Designing a minibinder against a bacterial peroxiredoxin

The target is a thioredoxin-dependent peroxiredoxin from Rhodobacterales, an enzyme that reduces peroxides.

Target sequence: MPKDQPMTRLQAGDTAPNFTLPGHDGKTYHLSDFRGQRVVLFFYPADNTPTCTTENAEFATHAEAFAAAGVQLIGINRDSLAKHTKFAAKLALPFPLLTDEDGAVSGAYDVWQEKSTFGKTYMGILRTTFLIGTDGRLEMVWPVTRLAGHVDSVLTSCLSKN

The starting binder, a helical protein of 85 residues: SSERFKRDLRRELRIAERFLRLAARRSRGARRRYARDLLRRVRRFRRAVPRLTLAEAEAEALPLGKEADEEVLGGSFYREFALEQ

The two are predicted to dock like this:
């Protein structure tokens, strides 16, 4: 039987861990600069894979709706700025992809965890989406167990919370 | 032991093949083609395991398993299909 994957221990009400990371657009992103604005921060394992491509494209499809709701979208994994730049250009992403090169931010969000597969272990990012409120506290946490409908669910939550 | 590892590995690979087939049936286009290609590679590896040394089996298991887990079997697709069974 396949082994269940762990989930982040962070939950609604927790303070979202701060970060300062470079984005593919050449800017440096500091989470605390977004006080007064909600942020959707989505962690995904790697650029250019089929699942991660679908996820980023679906966020891009809804990007105007998120912006109209006052929500900043931010994608994050450990891939290099060069890789993010190519991936973002290919998908015409209207939001930044951040590089967590040493994994410290992924660790602080408790999404950088040991996984098991085929009798072996490896470290990887748990696909997880966070809604961070205007005060910097987590409002929602989605362990992404089904990509279908995920982005729509995130947007719906942003619209219902006003 | 190497025999226990290889027996457990083959069992896990048979399970993975079942879920990869389900993932392919639930997908279209490039995603379906990718799932089918991954299924073919997993099946080929499973058939080879009895002839591999422990070191050879372990060396192939990690990269193939990581790819399968991160792209198809882990996260949303895997849990969804497991719950429907």
């Amino acid at each position: 039987m396949p082994k269940d994957q762990p989930m982040t221990r962070l939950q609604a009400g927790d303070t979202a861990p701060n970060f300062t990371l470079p984005g593919h657009d050449g800017k440096t992103y500091h989470l605390s600069d977004f006080r007064g604005q909600r942020v959707v921060l989505f962690f995904y394992p790697a650029d250019n894979t089929p699942t991660c491509t679908t996820e980023n494209a679906e966020f891009a499809t809804h990007a105007e709706a998120f912006a109209a709701a006052g929500v900043q979208l931010i994608g994050i994994n450990r891939d290099s700025l060069a890789k993010h730049t190519k991936f973002a250009a290919k998908l015409a992403l209207p939001f930044p992809l951040l590089t967590d090169e040493d994994g410290a931010v992924s660790g602080a969000y408790d999404v950088w965890q040991e996984k098991s597969t085929f009798g072996k272990t490896y470290m990887g990012i748990l696909r997880t989406t966070f809604l961070i409120g205007t005060d910097g506290r987590l409002e929602m946490v989605w362990p992404v167990t089904r990509l279908a409908g995920h982005v729509d669910s995130v947007l719906t939550s942003c619209l219902s919370k006003n | 032991s190497s025999e226990r590892f290889k027996r457990d590995l083959r069992r896990e690979l048979r399970i993975a093949e079942r879920f990869l087939r389900l993932a392919a049936r639930r997908s279209r286009g490039a995603r379906r083609r990718y799932a089918r290609d991954l299924l073919r590679r997993v099946r080929r590896f499973r058939r080879a395991v009895p002839r591999l040394t422990l070191a050879e089996a372990e060396a192939e298991a990690l990269p193939l398993g990581k790819e399968a887990d991160e792209e198809v079997l882990g996260g949303s697709f895997y849990r969804e299909f497991a719950l429907e069974q």

The site on the target includes a strand-loop-strand segment from Lys115 to Met123, with Phe118 in the loop, and the beginning of a helix around Pro50 and Thr51. It also takes in Pro45, Arg127, the loop from Val144 to Leu147 and the first five residues of the chain.

All structures and binding effects described here are computed predictions, and none has been measured. Each design is built on the best one so far, called the reference, and is compared with it.

1. L83R leaves predicted affinity essentially unchanged. Neither leucine nor arginine at this position in the binder's fourth helix makes a lasting contact with the target, and the salt bridge from binder Glu80 to target Arg146 disappears at no evident net cost. The starting design remains the reference.

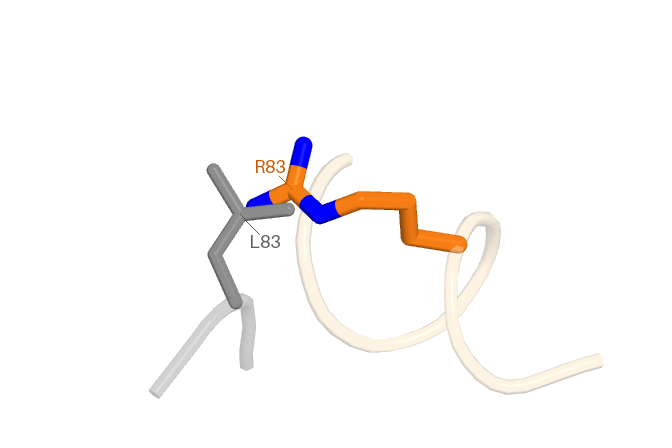
L83R, with the old binder overlaid on the new pose, the old side chain in gray and the new in orange; target residues are blue in close-ups, but none is near enough to appear here. Throughout, dashed lines are the polar contacts of just the one model drawn; a bond that most other predictions lack is treated as absent in the text.

2. G75T/L83R is predicted to improve binding. Arg83 now forms a salt bridge with target Asp4, and binder Leu73 settles against target Phe118, although the Glu80 bridge is again lost. Position 75, at the end of the third helix, only grazes target Thr145 as either residue. Since L83R alone is neutral, the threonine appears to matter, by itself or together with the arginine, but its own contacts do not show why. Both substitutions are kept.

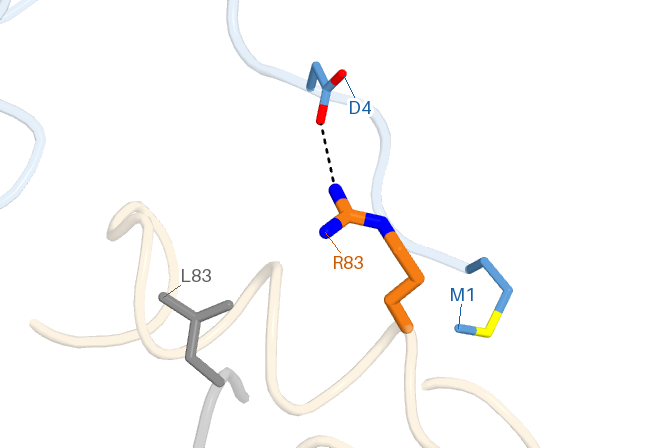
L83R with target Met1 and Asp4, the old binder overlaid on the new pose.

3. L62Y/E71S is expected to reduce affinity sharply. In the reference, Leu62 of the third helix lies against target Lys120 and Tyr122, while Glu71 hydrogen bonds to target Thr49 and Thr51, including the latter's backbone. A carboxylate suits the beginning of a helix, and serine may be too short to replace it. The design has no reliable binding pose, however, so the two effects cannot be separated, and neither substitution is kept.

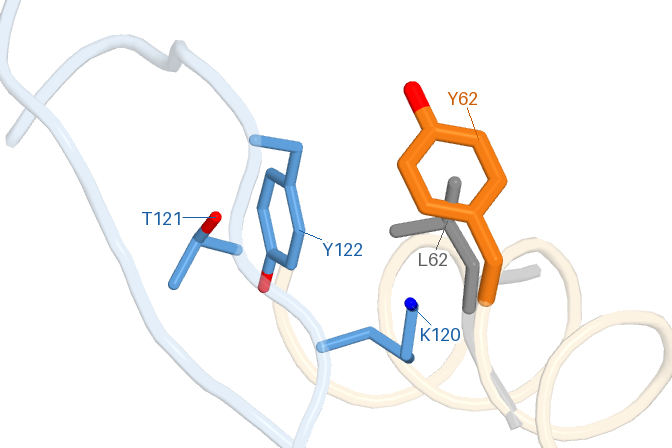
L62Y beside target Lys120, Thr121 and Tyr122.

4. With L64I, predicted affinity decreases. Leu64, in the third helix, rests against target Phe118, whereas isoleucine hardly reaches it. Polar contacts also rearrange, with both gains and losses. Moving the side chain's branch closer to the backbone probably spoils the fit against the ring, and leucine stays.

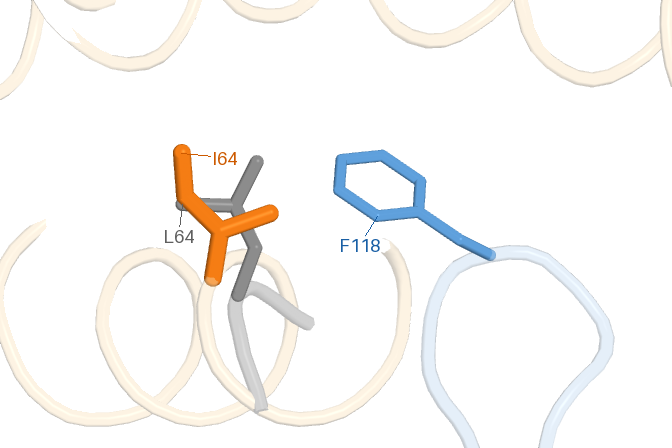
L64I next to target Phe118.

5. E12S is predicted to impair binding. Glu12, in the first helix, both lies against target Phe118 and hydrogen bonds to its backbone. Serine retains only a glancing contact, which suggests that a polar group needs a longer side chain to be useful here. The reference is unchanged.

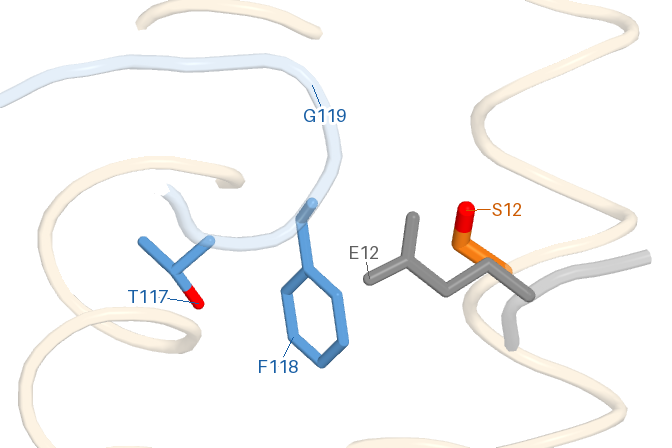
E12S with target Thr117, Phe118 and Gly119.

6. The A16F/K66F design is expected to be a much weaker binder. In the reference, Ala16 of the first helix touches target Phe118, and Lys66 of the third lies along target Tyr122. With both phenylalanines, the binder cannot be placed with confidence. Crowding is plausible at either position, and the pair is discarded.

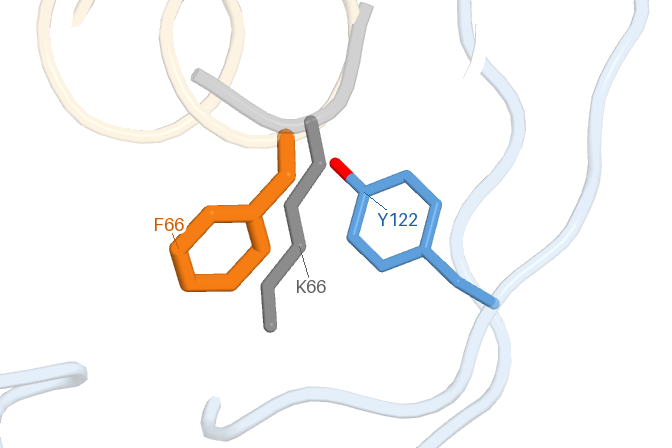
K66F beside target Tyr122.

7. Predicted affinity decreases steeply with L13Y/S76L. Leu13 is another first-helix contact for target Phe118, while Ser76, in the loop after the third helix, just brushes target Thr145. Both substitutions add bulk, but without a dependable pose neither can be singled out. The reference stands.

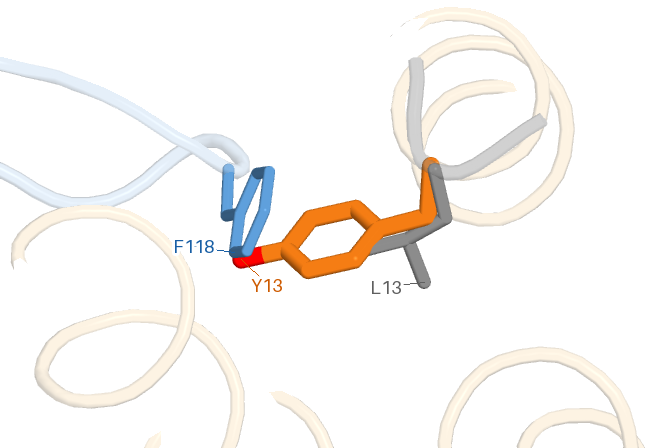
L13Y near target Phe118, the variant overlaid on the earlier design's pose.

8. L9I is predicted to impair binding severely. Leu9, in the first helix, presses against target Phe118, and the isoleucine design has no well-defined binding mode. Size and hydrophobicity are nearly conserved, so side-chain shape is the likely cause. Leucine is retained.

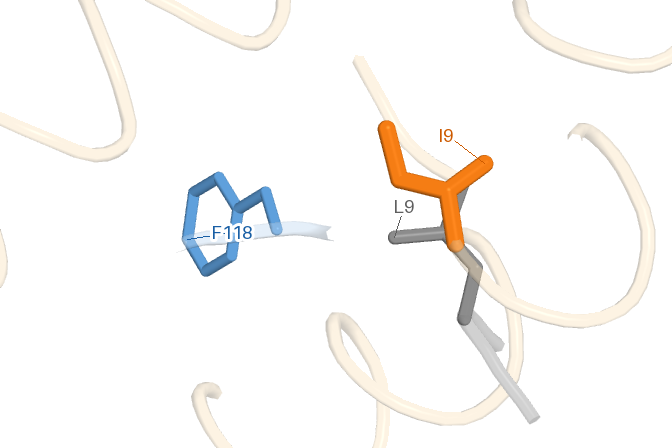
L9I alongside target Phe118.

9. L9K is expected to reduce affinity greatly. Again no trustworthy pose emerges once the leucine against target Phe118 is replaced. Burying a charge could be costly, but charge cannot explain the isoleucine result. Together, the two designs suggest a need for leucine's particular nonpolar shape, and Leu9 stays.

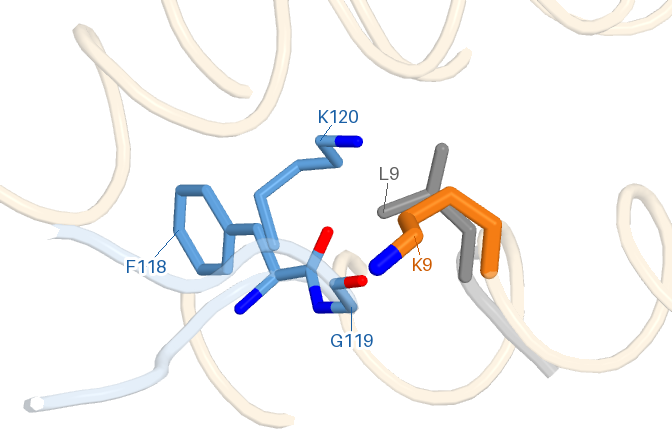
L9K with target Phe118, Gly119 and Lys120, the variant overlaid on the earlier design's pose.

10. R31L is expected to enhance affinity greatly. Arg31, in the second helix, only skims target Pro50 and Thr51, whereas leucine packs against Pro50 and Thr54. The proline ring and threonine methyl group offer a nonpolar surface that probably suits leucine better than a flexible, charged side chain. Binder Asp69 also gains a salt bridge to target Lys115, a hydrogen bond to Thr117 and contact with Tyr122, while binder Glu71 loses its packing against Pro50. This design becomes the reference.

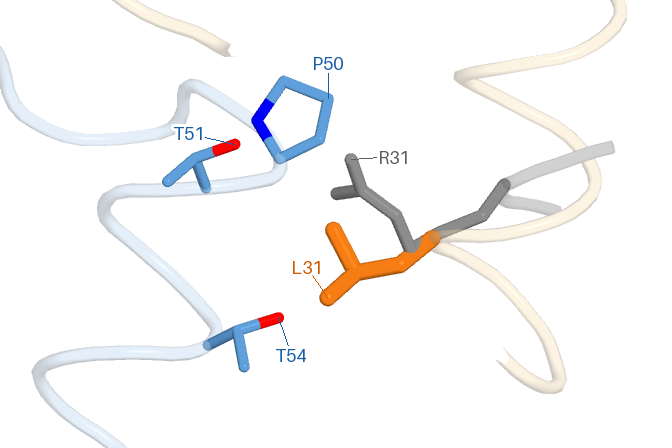
R31L with target Pro50, Thr51 and Thr54.

11. The L62Y design is expected to be a weaker binder. Tyrosine meets the same target residues as leucine, Lys120 and Tyr122, but farther along the binder, Phe77, Arg79 and Ala82 lose contacts with target Arg146, Lys3 and Pro2, respectively. The larger ring may alter how the binder sits, and it is not kept. The loss is milder than in design 3, hinting that E71S contributed there, although the references differ.

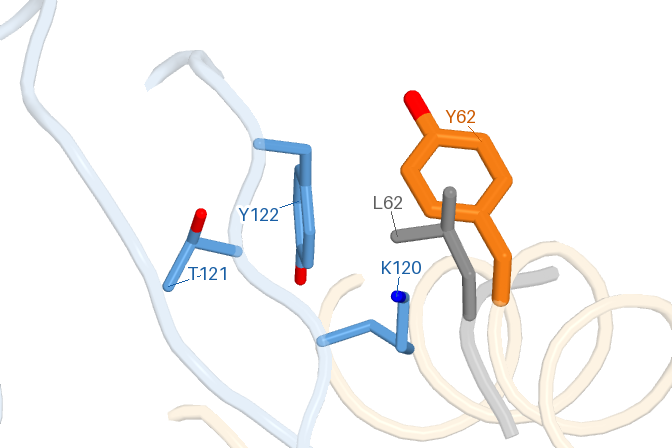
L62Y with target Lys120, Thr121 and Tyr122.

12. With F77P, predicted affinity increases. Either residue in this binder loop lies against target Arg146, so the visible changes involve its neighbors. Binder Thr75 and Ser76 gain backbone-to-backbone hydrogen bonds with target Leu147 and Thr145, respectively, and Thr75 now touches target Arg127. Proline restricts the backbone and may hold the loop in a shape suited to this pairing, apparently outweighing some contacts lost by binder Asp69. The substitution is carried forward.

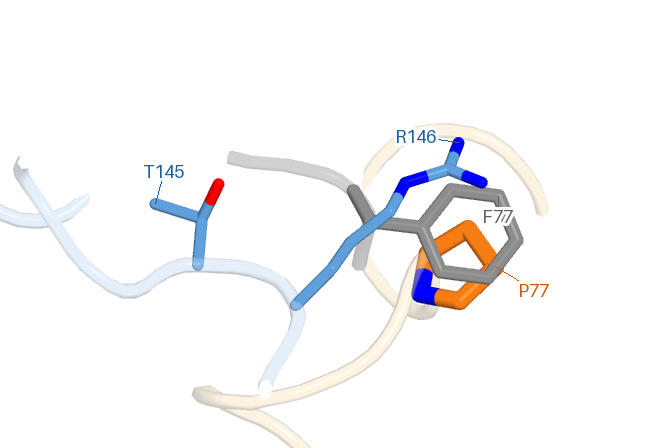
F77P beside target Thr145 and Arg146.

13. K66F is predicted to impair binding severely. Lys66 lies against target Tyr122 in the reference, but the phenylalanine design yields no credible pose. A flexible chain with a charged tip may fit where a rigid ring cannot, and lysine stays. This substitution could account for the result of design 6 by itself, leaving the effect of A16F unknown.

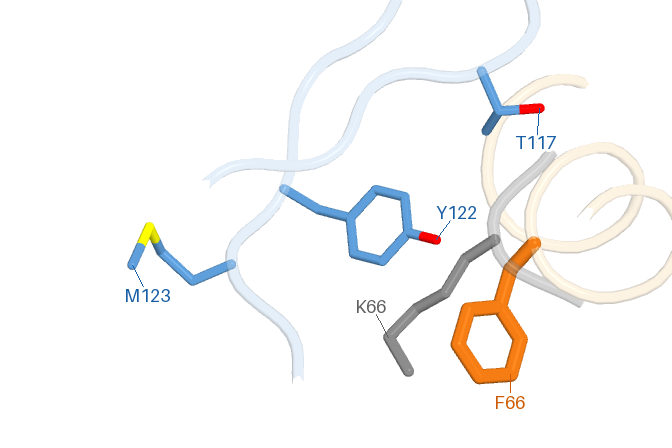
K66F with target Thr117, Tyr122 and Met123.

14. E70A brings a large decrease in predicted affinity. Alanine at this third-helix position preserves the contact with target Pro45 and the hydrogen bond from its own backbone to target Arg127, but it cannot form glutamate's salt bridge with target Lys115. That missing charge pair is the likeliest cause, although contacts elsewhere, including binder Asp69 with target Gln5, also disappear. Glutamate is retained.

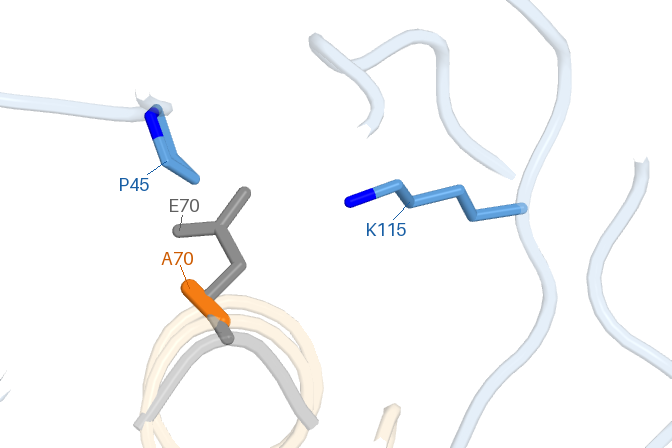
E70A near target Pro45 and Lys115.

15. The T75Y design is expected to be a far weaker binder. Tyrosine touches more of the target, reaching Thr51, Thr145, Arg146 and Leu147. However, it gives up the contact with Arg127, and its backbone hydrogen bond moves from Leu147 to Arg146. The binder's first helix also loses contacts with target Met1, Pro2 and Lys120. The ring seems to gain local contact by disturbing the wider fit, and Thr75 stays.

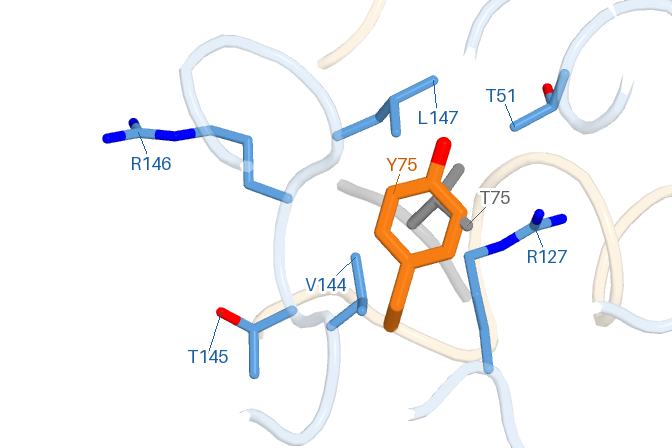
T75Y among target Thr51, Arg127 and Val144 through Leu147.

16. Y78T is expected to reduce affinity sharply. Tyr78, in the fourth helix, rests on target Pro2, a commonly favorable pairing of an aromatic ring with proline. Threonine makes no persistent contact, and the pose shifts. Binder Glu12 and Ile15 lose their hold on the target's N-terminus, while binder Arg26 comes close to the like-charged target Arg146. The ring probably helps orient the binder, and the substitution is rejected.

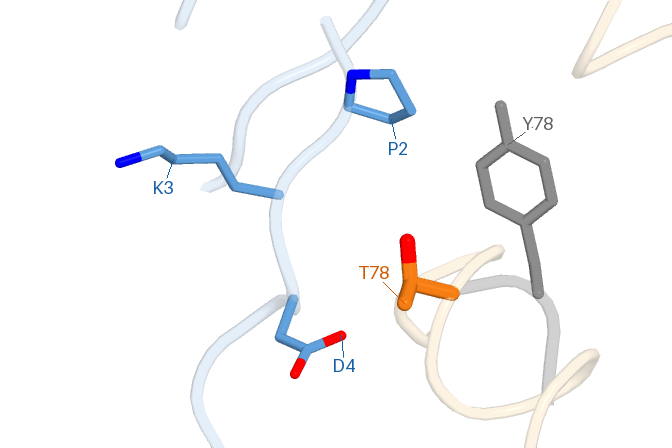
Y78T with target Pro2, Lys3 and Asp4, the old binder overlaid on the new pose.

The best of the series is design 12, which carries R31L/G75T/F77P/L83R. Its interface is modelled with confidence, and it is predicted to bind far more strongly than the starting design.

Final sequence: SSERFKRDLRRELRIAERFLRLAARRSRGALRRYARDLLRRVRRFRRAVPRLTLAEAEAEALPLGKEADEEVLGTSPYREFAREQ

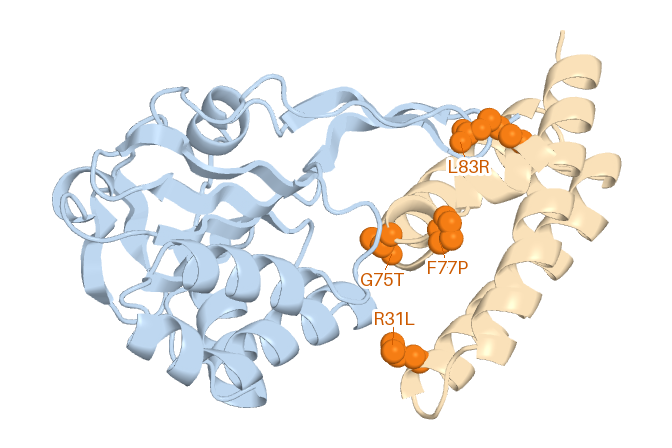
The whole final complex, with the target in pale blue, the binder in pale orange and side chains that differ from the start as orange spheres.

The predictions favor a binder that fits closely around target Phe118, here through Leu9, Leu13, Ala16, Leu64, Ala68 and Leu73, with Glu12 reaching the target backbone. Shape appears to matter, since even isoleucine is a poor replacement at positions 9 and 64. Beside target Tyr122, binder Leu62 and Lys66 are preferred to the aromatic residues tried. Near target Pro50, leucine is strongly preferred to arginine at binder position 31, although it is not among the final model's main contacts.

The favored polar contacts include binder Glu70 paired with target Lys115 and, on less direct evidence, Glu71 with target Thr49 and Thr51 and Arg83 with target Asp4. Binder Thr75 and Pro77 appear to support backbone pairing with the target loop from Thr145 to Leu147, while Tyr78 supplies a ring for target Pro2. The predictions argue against shortening the side chains at binder positions 12, 70 and 78, and against adding aromatic bulk at 62, 66 or 75, even where it would touch more of the target.